# Designing a minibinder for an archaeal HTH bat-type domain

A leucine sits on a helix of our target, an archaeal HTH bat-type domain-containing protein, with its greasy side chain available to a partner. Other nonpolar residues surround it, and arginines, a lysine and a glutamate line the edges of the patch. We start with a 72-residue minibinder and change it one variant at a time. All the complexes here are models, and every binding outcome is a prediction drawn from them rather than a measurement.

Target sequence: MRKVVMRWNITSIQGAKELSKILNICERIEVLAHLGVSPDGIVQLAEVKVREGHDVHELSELDSFKVMDIHEENEDGVLISLLCTHTLAKSAIELSNLHLQCPYGIDAERGMEMRISGLTGAMRRFLALLRLILPPDKVSVITMRNGVVNGWAELLTERQQEVLRFAVERGYYENNKGITIKELAEEMGISRSTFGGHLQQSEKAILTKVGHDLE

Starting binder: MKRRTVYLTARELADILVKYEDEITISANDDGTHSITGLFAVSDDDPVAYKRAVVEMLGDGGFKVVVTELDQ

Structure prediction before any mutation:
């Protein structure tokens, strides 16, 4: 089992024709979860910050994306179901034995980061295809035999860390449960679905790691 | 120079790239395709050696690969 962190700088995204078009429409897109996976692609639950003068439905004009539903609109952005049919997604599905960790996405200031784990053979094949499809600027490989996850930056995204820290500070995990997800989300100025999604993913990541370490 | 078009799945292309990783160079073209140069074959059942390929991604998740044979 290998875990790989892949990163693309803004310049590399701008050189990737389809991804550069995403950044013309959006300042940020963040895939919070995969709602479905099939040979047709990945249905993504995505939070999108649309640029002024643009519309989220413009994403459907791209060859590899289709907006399927709009769930919420708020200050934080638009929450959508987005079908991704990009060759990278289809290649990962065909190779199988790979797991892409949510959340991931593209940000006009920070670029793109993806975290993927899988069996060594599947990972080697995926990385070989990645050199053709969308070559990353940096690849960091972590093996489970080396044992230690490199801090919270490797386990949780920055957004997940913020959401989890806020929930802990506000007493969400106390026995008497002093605050709800709705109240936490309102205090952070984001939607309940966005807050809950980040919190659920952080819990999953931590509990999965603790479960493996108990062996 | 002889050129052929082959259509490969993601698995088939990945296997070639892994098998010949030390013998090929990959470069991006201006039109969004990729060039592979070096020495490689496209399958174990096809003994023909190639020196160059141009790879285009297809919308169905496959790859169109135009290969150029190695001159005798």
């Amino acid at each position: 089992m290998r875990k790989v962190v892949m990163r693309w700088n803004i310049t590399s995204i701008q050189g990737a024709k389809e991804l550069s078009k995403i950044l013309n429409i959006c300042e940020r897109i963040e895939v919070l979860a995969h709602l479905g996976v099939s040979p047709d692609g990945i249905v993504q639950l995505a939070e999108v910050k649309v640029r002024e003068g643009h519309d989220v439905h413009e994403l459907s004009e791209l060859d590899s994306f289709k907006v399927m539903d709009i769930h919420e609109e708020n200050e934080d952005g638009v929450l959508i179901s987005l079908l991704c049919t990009h060759t990278l997604a289809k290649s990962a599905i065909e190779l199988s034995n790979l797991h892409l960790q949510c959340p991931y996405g593209i940000d006009a200031e920070r670029g793109m980061e993806m975290r993927i784990s899988g069996l060594t053979g599947a990972m080697r094949r995926f990385l070989a295809l990645l050199r053709l499809i969308l070559p990353p600027d940096k690849v960091s490989v972590i093996t489970m035999r080396n044992g230690v996850v490199n801090g919270w930056a490797e386990l949780l995204t920055e957004r997940q860390q913020e959401v989890l820290r806020f929930a802990v500070e506000r007493g969400y995990y106390e026995n008497n449960k002093g605050i709800t997800i709705k109240e936490l989300a309102e205090e952070m100025g984001i939607s309940r679905s966005t807050f809950g999604g980040h919190l659920q993913q952080s819990e999953k990541a931590i509990l999965t790691k603790v479960g493996h370490d108990l062996e | 120079m002889k050129r052929r078009t082959v259509y490969l799945t993601a698995r088939e292309l990945a296997d070639i790239l892994v098998k010949y990783e030390d013998e090929i160079t990959i470069s991006a073209n201006d039109d969004g395709t990729h060039s592979i140069t070096g020495l490689f074959a496209v399958s174990d059942d096809d003994p023909v050696a190639y020196k160059r390929a141009v790879v285009e991604m297809l919308g169905d998740g496959g790859f169109k690969v135009v290969v150029t044979e190695l001159d005798q």

That leucine is the target's Leu132. The binder's first helix lies across it and the neighboring Ala128 and Leu129, while the binder's strands reach the target's Leu132, Ile133 and Thr87.

## The helix and the sheet beside it

The first variant is Ala10Glu + Phe63Tyr. Binder Ala10, at the start of the helix, rests against target Ser91 and hydrogen-bonds to target Glu94 through its backbone. Binder Phe63, on the fifth strand, touches target Thr87 and Ile133. Adding the pair should make binding much weaker, so the starting design stays.

Glu10 hydrogen-bonds to target Ser91, but the backbone bond to Glu94 is gone, and Tyr63 keeps only Ile133. Binder Asp15 also loses its salt bridge to target Arg125, and binder Gly59 its bond to target Lys90. An acid near Glu94 or a hydroxyl in a greasy spot could be responsible.

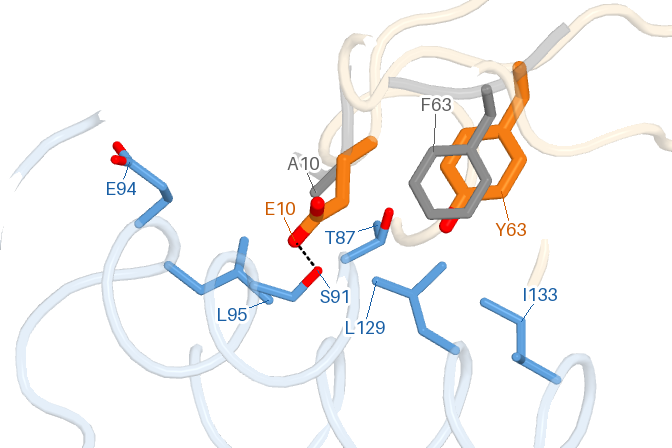
Ala10Glu + Phe63Tyr near target Thr87, Ser91, Glu94 and Ile133, with old side chains gray, new ones orange and target residues blue. Only one of the repeated predictions is pictured each time, with dashes for its possible hydrogen bonds; some don't hold up in repeat predictions, and the text doesn't count them.

Next comes Leu17Glu + Leu58Asn. The binder's Leu17 lies on target Ala128, Leu129 and Leu132, while its Leu58, on the fourth strand, only grazes target Thr87. Following these mutations, predicted binding is sharply reduced, and neither is kept.

Glu17 forms a salt bridge with target Arg131 but loses Leu129, and Asn58 makes a backbone hydrogen bond to Thr87. Placing a charge on a nonpolar patch probably costs more than these bonds repay, although the paired mutation prevents a firm assignment.

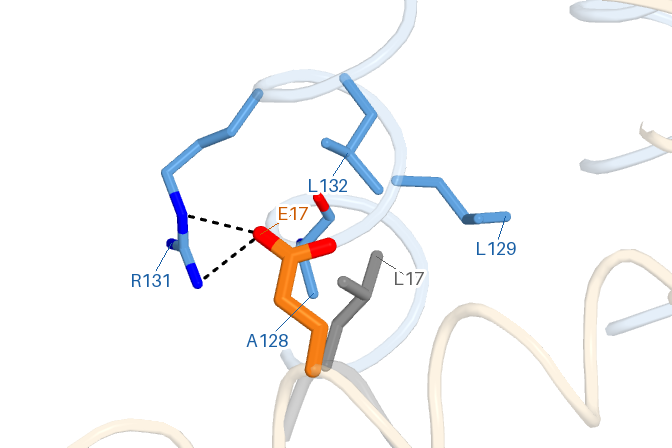
Leu17Glu beside target Ala128, Leu129, Arg131 and Leu132.

Asp60Tyr changes a binder loop residue that just brushes target Lys90. Introduce it and what you get is no real shift in predicted binding, so Asp60 stays. The tyrosine is equally distant from Lys90, suggesting that this side chain has little part in the interface.

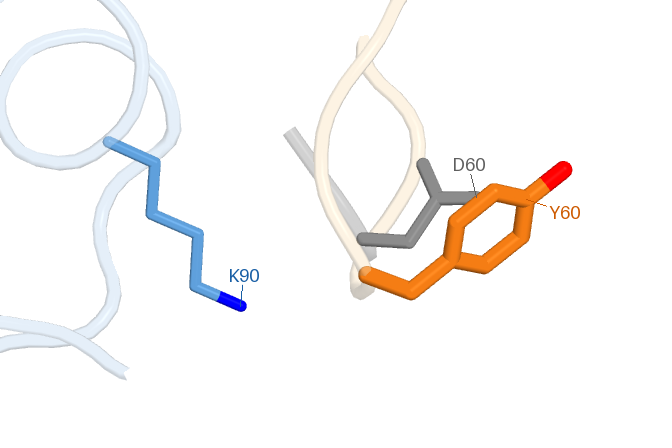
Asp60Tyr with target Lys90.

His34Leu alters the binder's third strand, where the histidine leans on target Leu132 and hydrogen-bonds to its backbone. The variant's modeled affinity is lower than that of the best design so far, and it is dropped.

Leucine still touches Leu132, but its side chain cannot make the hydrogen bond, and binder Ile26 loses contact with Leu132 too. The histidine likely suits this spot because it offers both packing and a polar partner for the target's backbone.

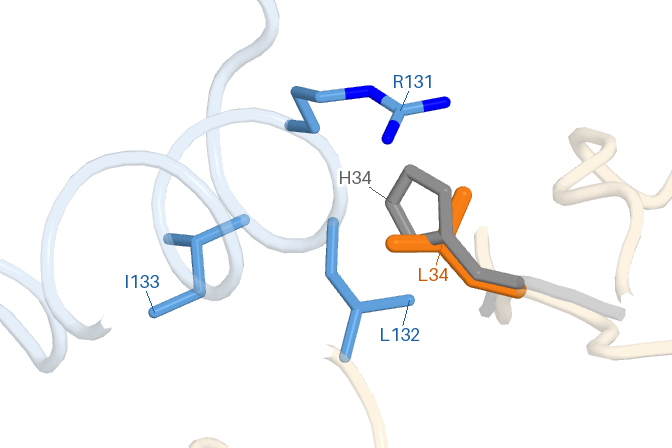
His34Leu beside target Arg131, Leu132 and Ile133.

## Along the helix face

Binder Arg11 bonds to target Glu94 through its backbone and lies against target Leu95 and Arg125, close to the latter's positive charge. Introducing Arg11Leu is expected to leave binding intact, and the arginine stays. Leucine keeps the bond and the packing while removing the like charge, so that repulsion appears to cost little.

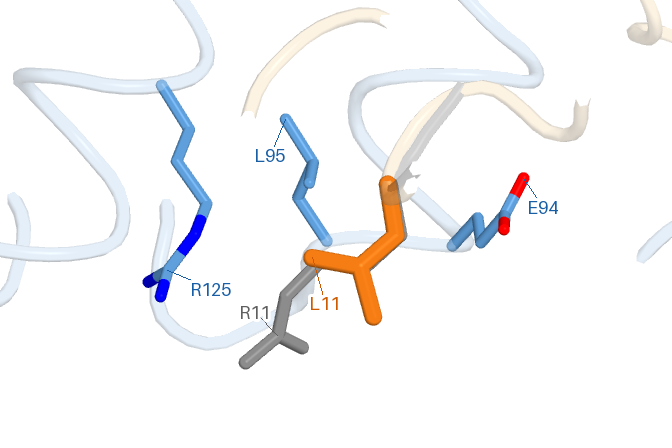
Arg11Leu with target Glu94, Leu95 and Arg125.

Leu17Phe puts an aromatic ring where the binder's leucine meets target Ala128, Leu129 and Leu132. The predicted outcome is a strongly destabilized complex, so Leu17 remains.

Phenylalanine touches the same residues, but the surroundings shift: binder Met57 reaches target Leu132, and binder Ile26 loses it. The ring may be too bulky for the space. Together with the glutamate variant, this suggests that position 17 needs the right shape as well as nonpolar character.

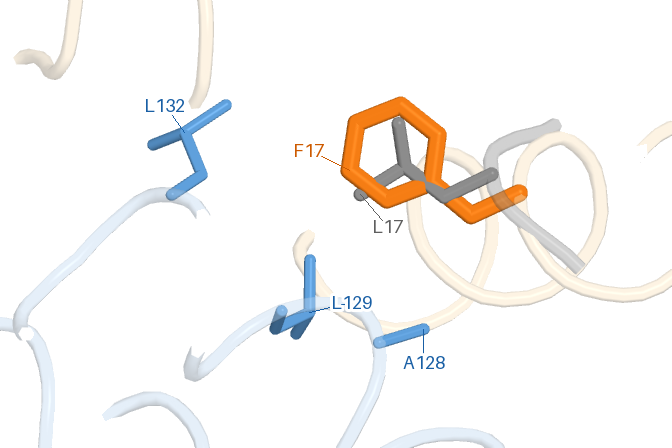
Leu17Phe against target Ala128, Leu129 and Leu132.

Arg11Gln returns to the binder arginine beside target Glu94, Leu95 and Arg125. Adding this mutation should make binding no different, and it is not carried forward. Glutamine retains only the Leu95 contact, so even the backbone bond to Glu94 seems dispensable at this position.

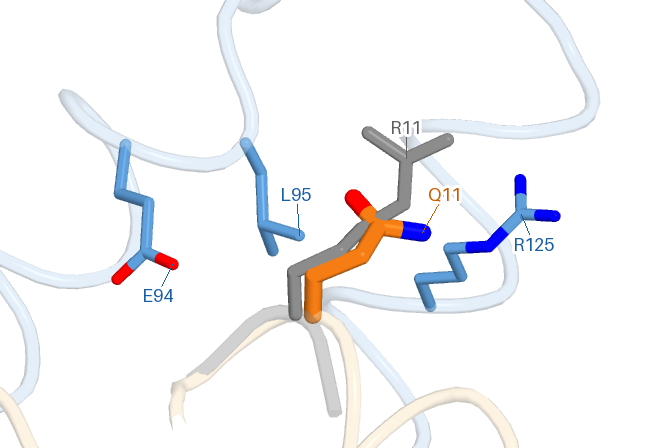
Arg11Gln with target Glu94, Leu95 and Arg125.

## The rim of the patch

Gly59Pro changes a binder loop residue whose backbone hydrogen-bonds to target Lys90. Following the mutation, predicted binding is enhanced, and this becomes the best design so far.

Proline keeps the bond, and nearby binder Met57 now touches target His86. Glycine is very flexible and proline is constrained, so the loop may now be held closer to its bound shape.

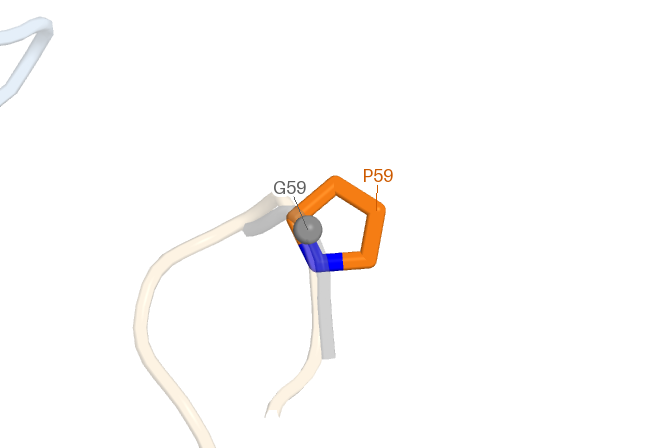
Gly59Pro, with no target residue near enough to be drawn.

On that background comes Ala10Ser + Gly32Asp. Binder Ala10 sits against target Ser91 with its backbone bonded to target Glu94, while binder Gly32, on the third strand, has no consistent contact. Introduce the pair and the models give an improvement in binding, so both are carried forward.

Ser10 preserves alanine's contacts and adds hydrogen bonds to Ser91 and Glu94. Asp32 only skims target Lys17. A small hydroxyl fitting between polar partners is a plausible explanation, but neither mutation is tested alone.

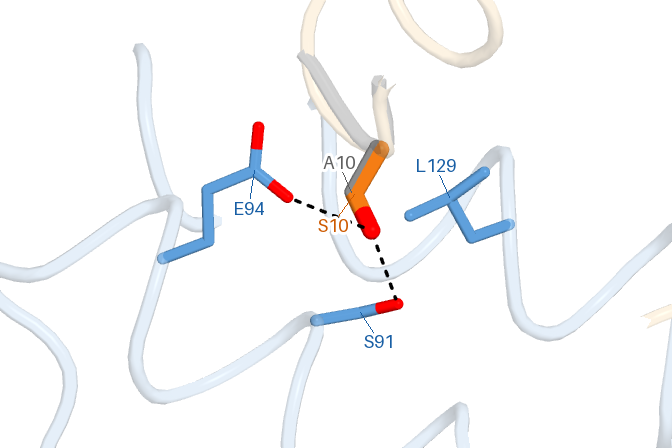
Ala10Ser beside target Ser91, Glu94 and Leu129.

Ile26Leu rearranges a side chain on the binder's second strand that touches target Leu132. This variant's predicted affinity is higher than that of the best design so far, and it takes over that place.

Leu26 holds on to Leu132 and also reaches target Arg131. Leucine branches farther from the backbone than isoleucine, which probably lets it cover more of this edge.

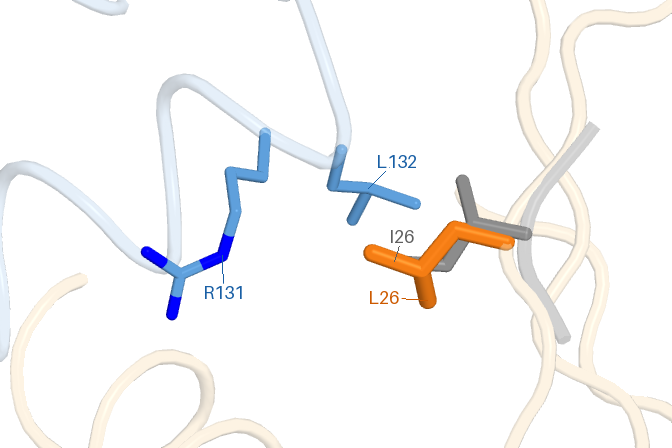
Ile26Leu beside target Arg131 and Leu132.

## Close contacts and outer positions

Ala14Arg + Gly61Leu enlarges two small binder residues. Ala14 is tucked against target Arg125 and Leu129, and Gly61, on the fifth strand, lightly touches target Thr87 and Lys90. Introducing both is predicted to lower binding greatly, and they are discarded.

The models no longer settle on a reliable bound arrangement, so new contacts cannot be read. Arginine could crowd the helix face and repel Arg125, or leucine could disturb a backbone shape that needs glycine.

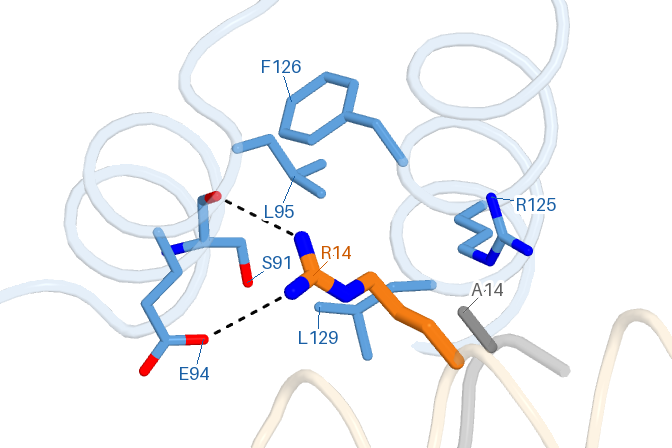
Ala14Arg near target Leu95, Arg125, Phe126 and Leu129.

Asp32Tyr replaces a binder aspartate that by now rests against target Lys17. The computed outcome is an essentially unchanged complex, and Asp32 stays. Tyrosine lies against the same lysine, so a negative charge does not appear necessary here.

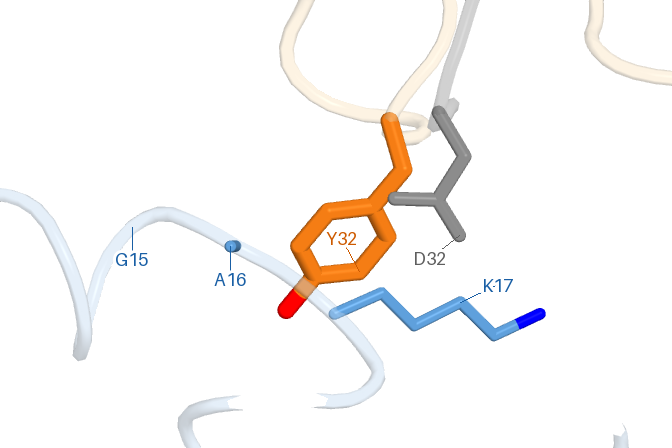
Asp32Tyr near target Gly15, Ala16 and Lys17.

Ser35Ala + Phe63Ile changes two binder strands. Ser35 has only a glancing contact with target Leu132, whereas Phe63 now spans target Thr87, Leu129 and Ile133. Adding these mutations should make binding far weaker, and neither is kept.

Ala35 stays as marginal as serine, but Ile63 has no lasting hold on the target. Binder Arg11 loses its bond to target Glu94, and binder Met57 leaves target His86. Isoleucine probably lacks the ring's reach, though Ser35Ala may contribute.

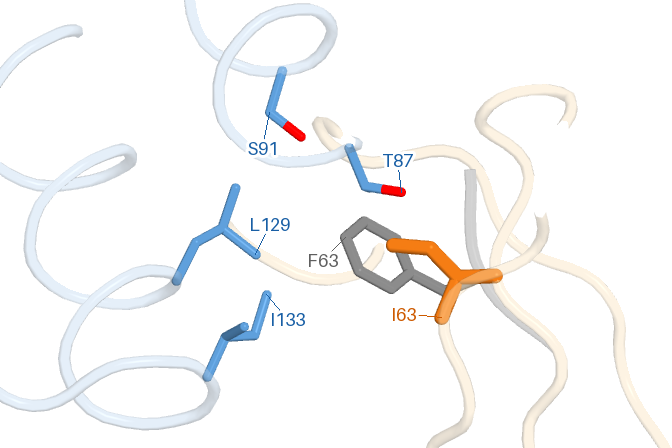
Phe63Ile with target Thr87, Ser91, Leu129 and Ile133.

Arg11Lys keeps a positive charge where the binder meets target Glu94, Leu95 and Arg125. Following this swap, predicted binding is unaltered, so Arg11 remains. Lysine reproduces arginine's contacts, consistent with the tolerance seen for leucine and glutamine.

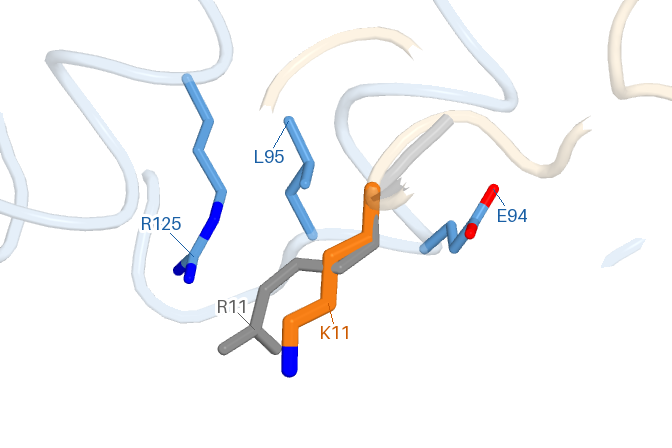
Arg11Lys with target Glu94, Leu95 and Arg125.

In Asp15Glu + Asp30Trp, the binder's Asp15 starts out in a salt bridge with target Arg125, and its loop residue Asp30 just reaches target Lys17. Introduce the pair and the prediction is a decline in binding, so it is set aside.

Glu15 keeps the salt bridge, and Trp30 settles against target Gly15. Binder Ala28 gains target Pro135, while binder Arg11 trades its Arg125 contact for a hydrogen bond to the backbone of target Leu95. These changes do not clearly explain the decline.

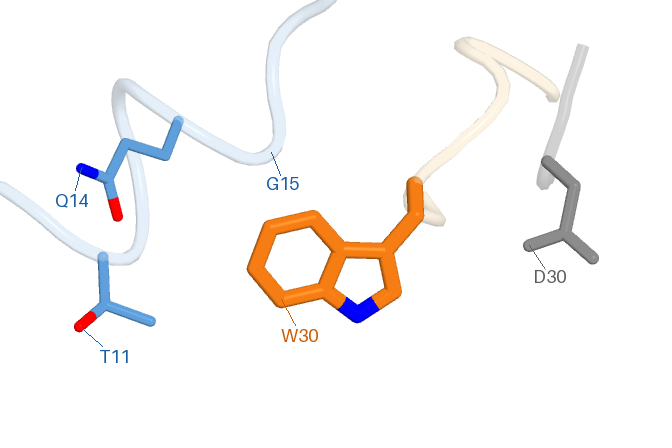
Asp30Trp near target Thr11, Gln14 and Gly15, with the old binder overlaid on the new pose.

## What this target wants

The best design overall carries Ala10Ser + Ile26Leu + Gly32Asp + Gly59Pro. It is predicted to bind far better than the starting binder, with a confidently modeled interface.

Final binder: MKRRTVYLTSRELADILVKYEDEITLSANDDDTHSITGLFAVSDDDPVAYKRAVVEMLPDGGFKVVVTELDQ

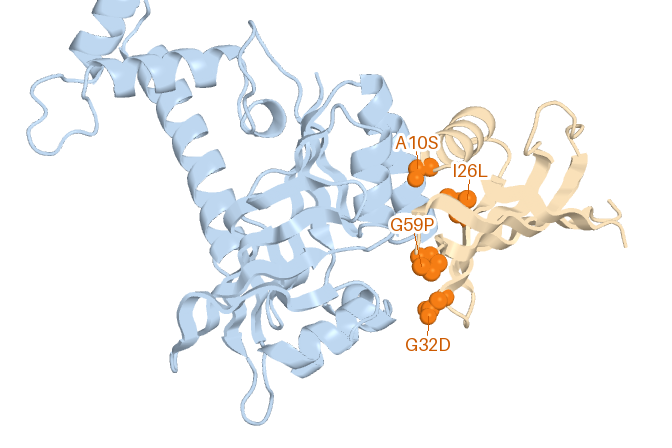
The final complex, with the target pale blue, the binder pale orange and the side chains that differ from the start as orange spheres.

The predictions favor well-fitted nonpolar side chains over the target's Ala128, Leu129, Leu132 and Ile133. On the binder, that means leucine at 17 and 26, histidine at 34 to bond with the target's backbone, and probably phenylalanine at 63 and a small residue at 14.

Around that core, they favor proline at binder position 59 and, with less certainty, serine at 10 facing target Ser91 and Glu94. Binder Asp15 and Glu21 pair with target Arg125 and Arg124, though their contributions are never isolated. Binder positions 11, 32 and 60 tolerate the replacements tried.

The models argue against an aromatic ring at binder position 17 and against giving up the hydrogen bond at 34. Paired mutations also cast suspicion on glutamate at 10 or 17, bulk at 14 or 61, and tyrosine or isoleucine at 63. On this surface, a new polar contact is unlikely to pay if it disturbs the fit of the nonpolar core.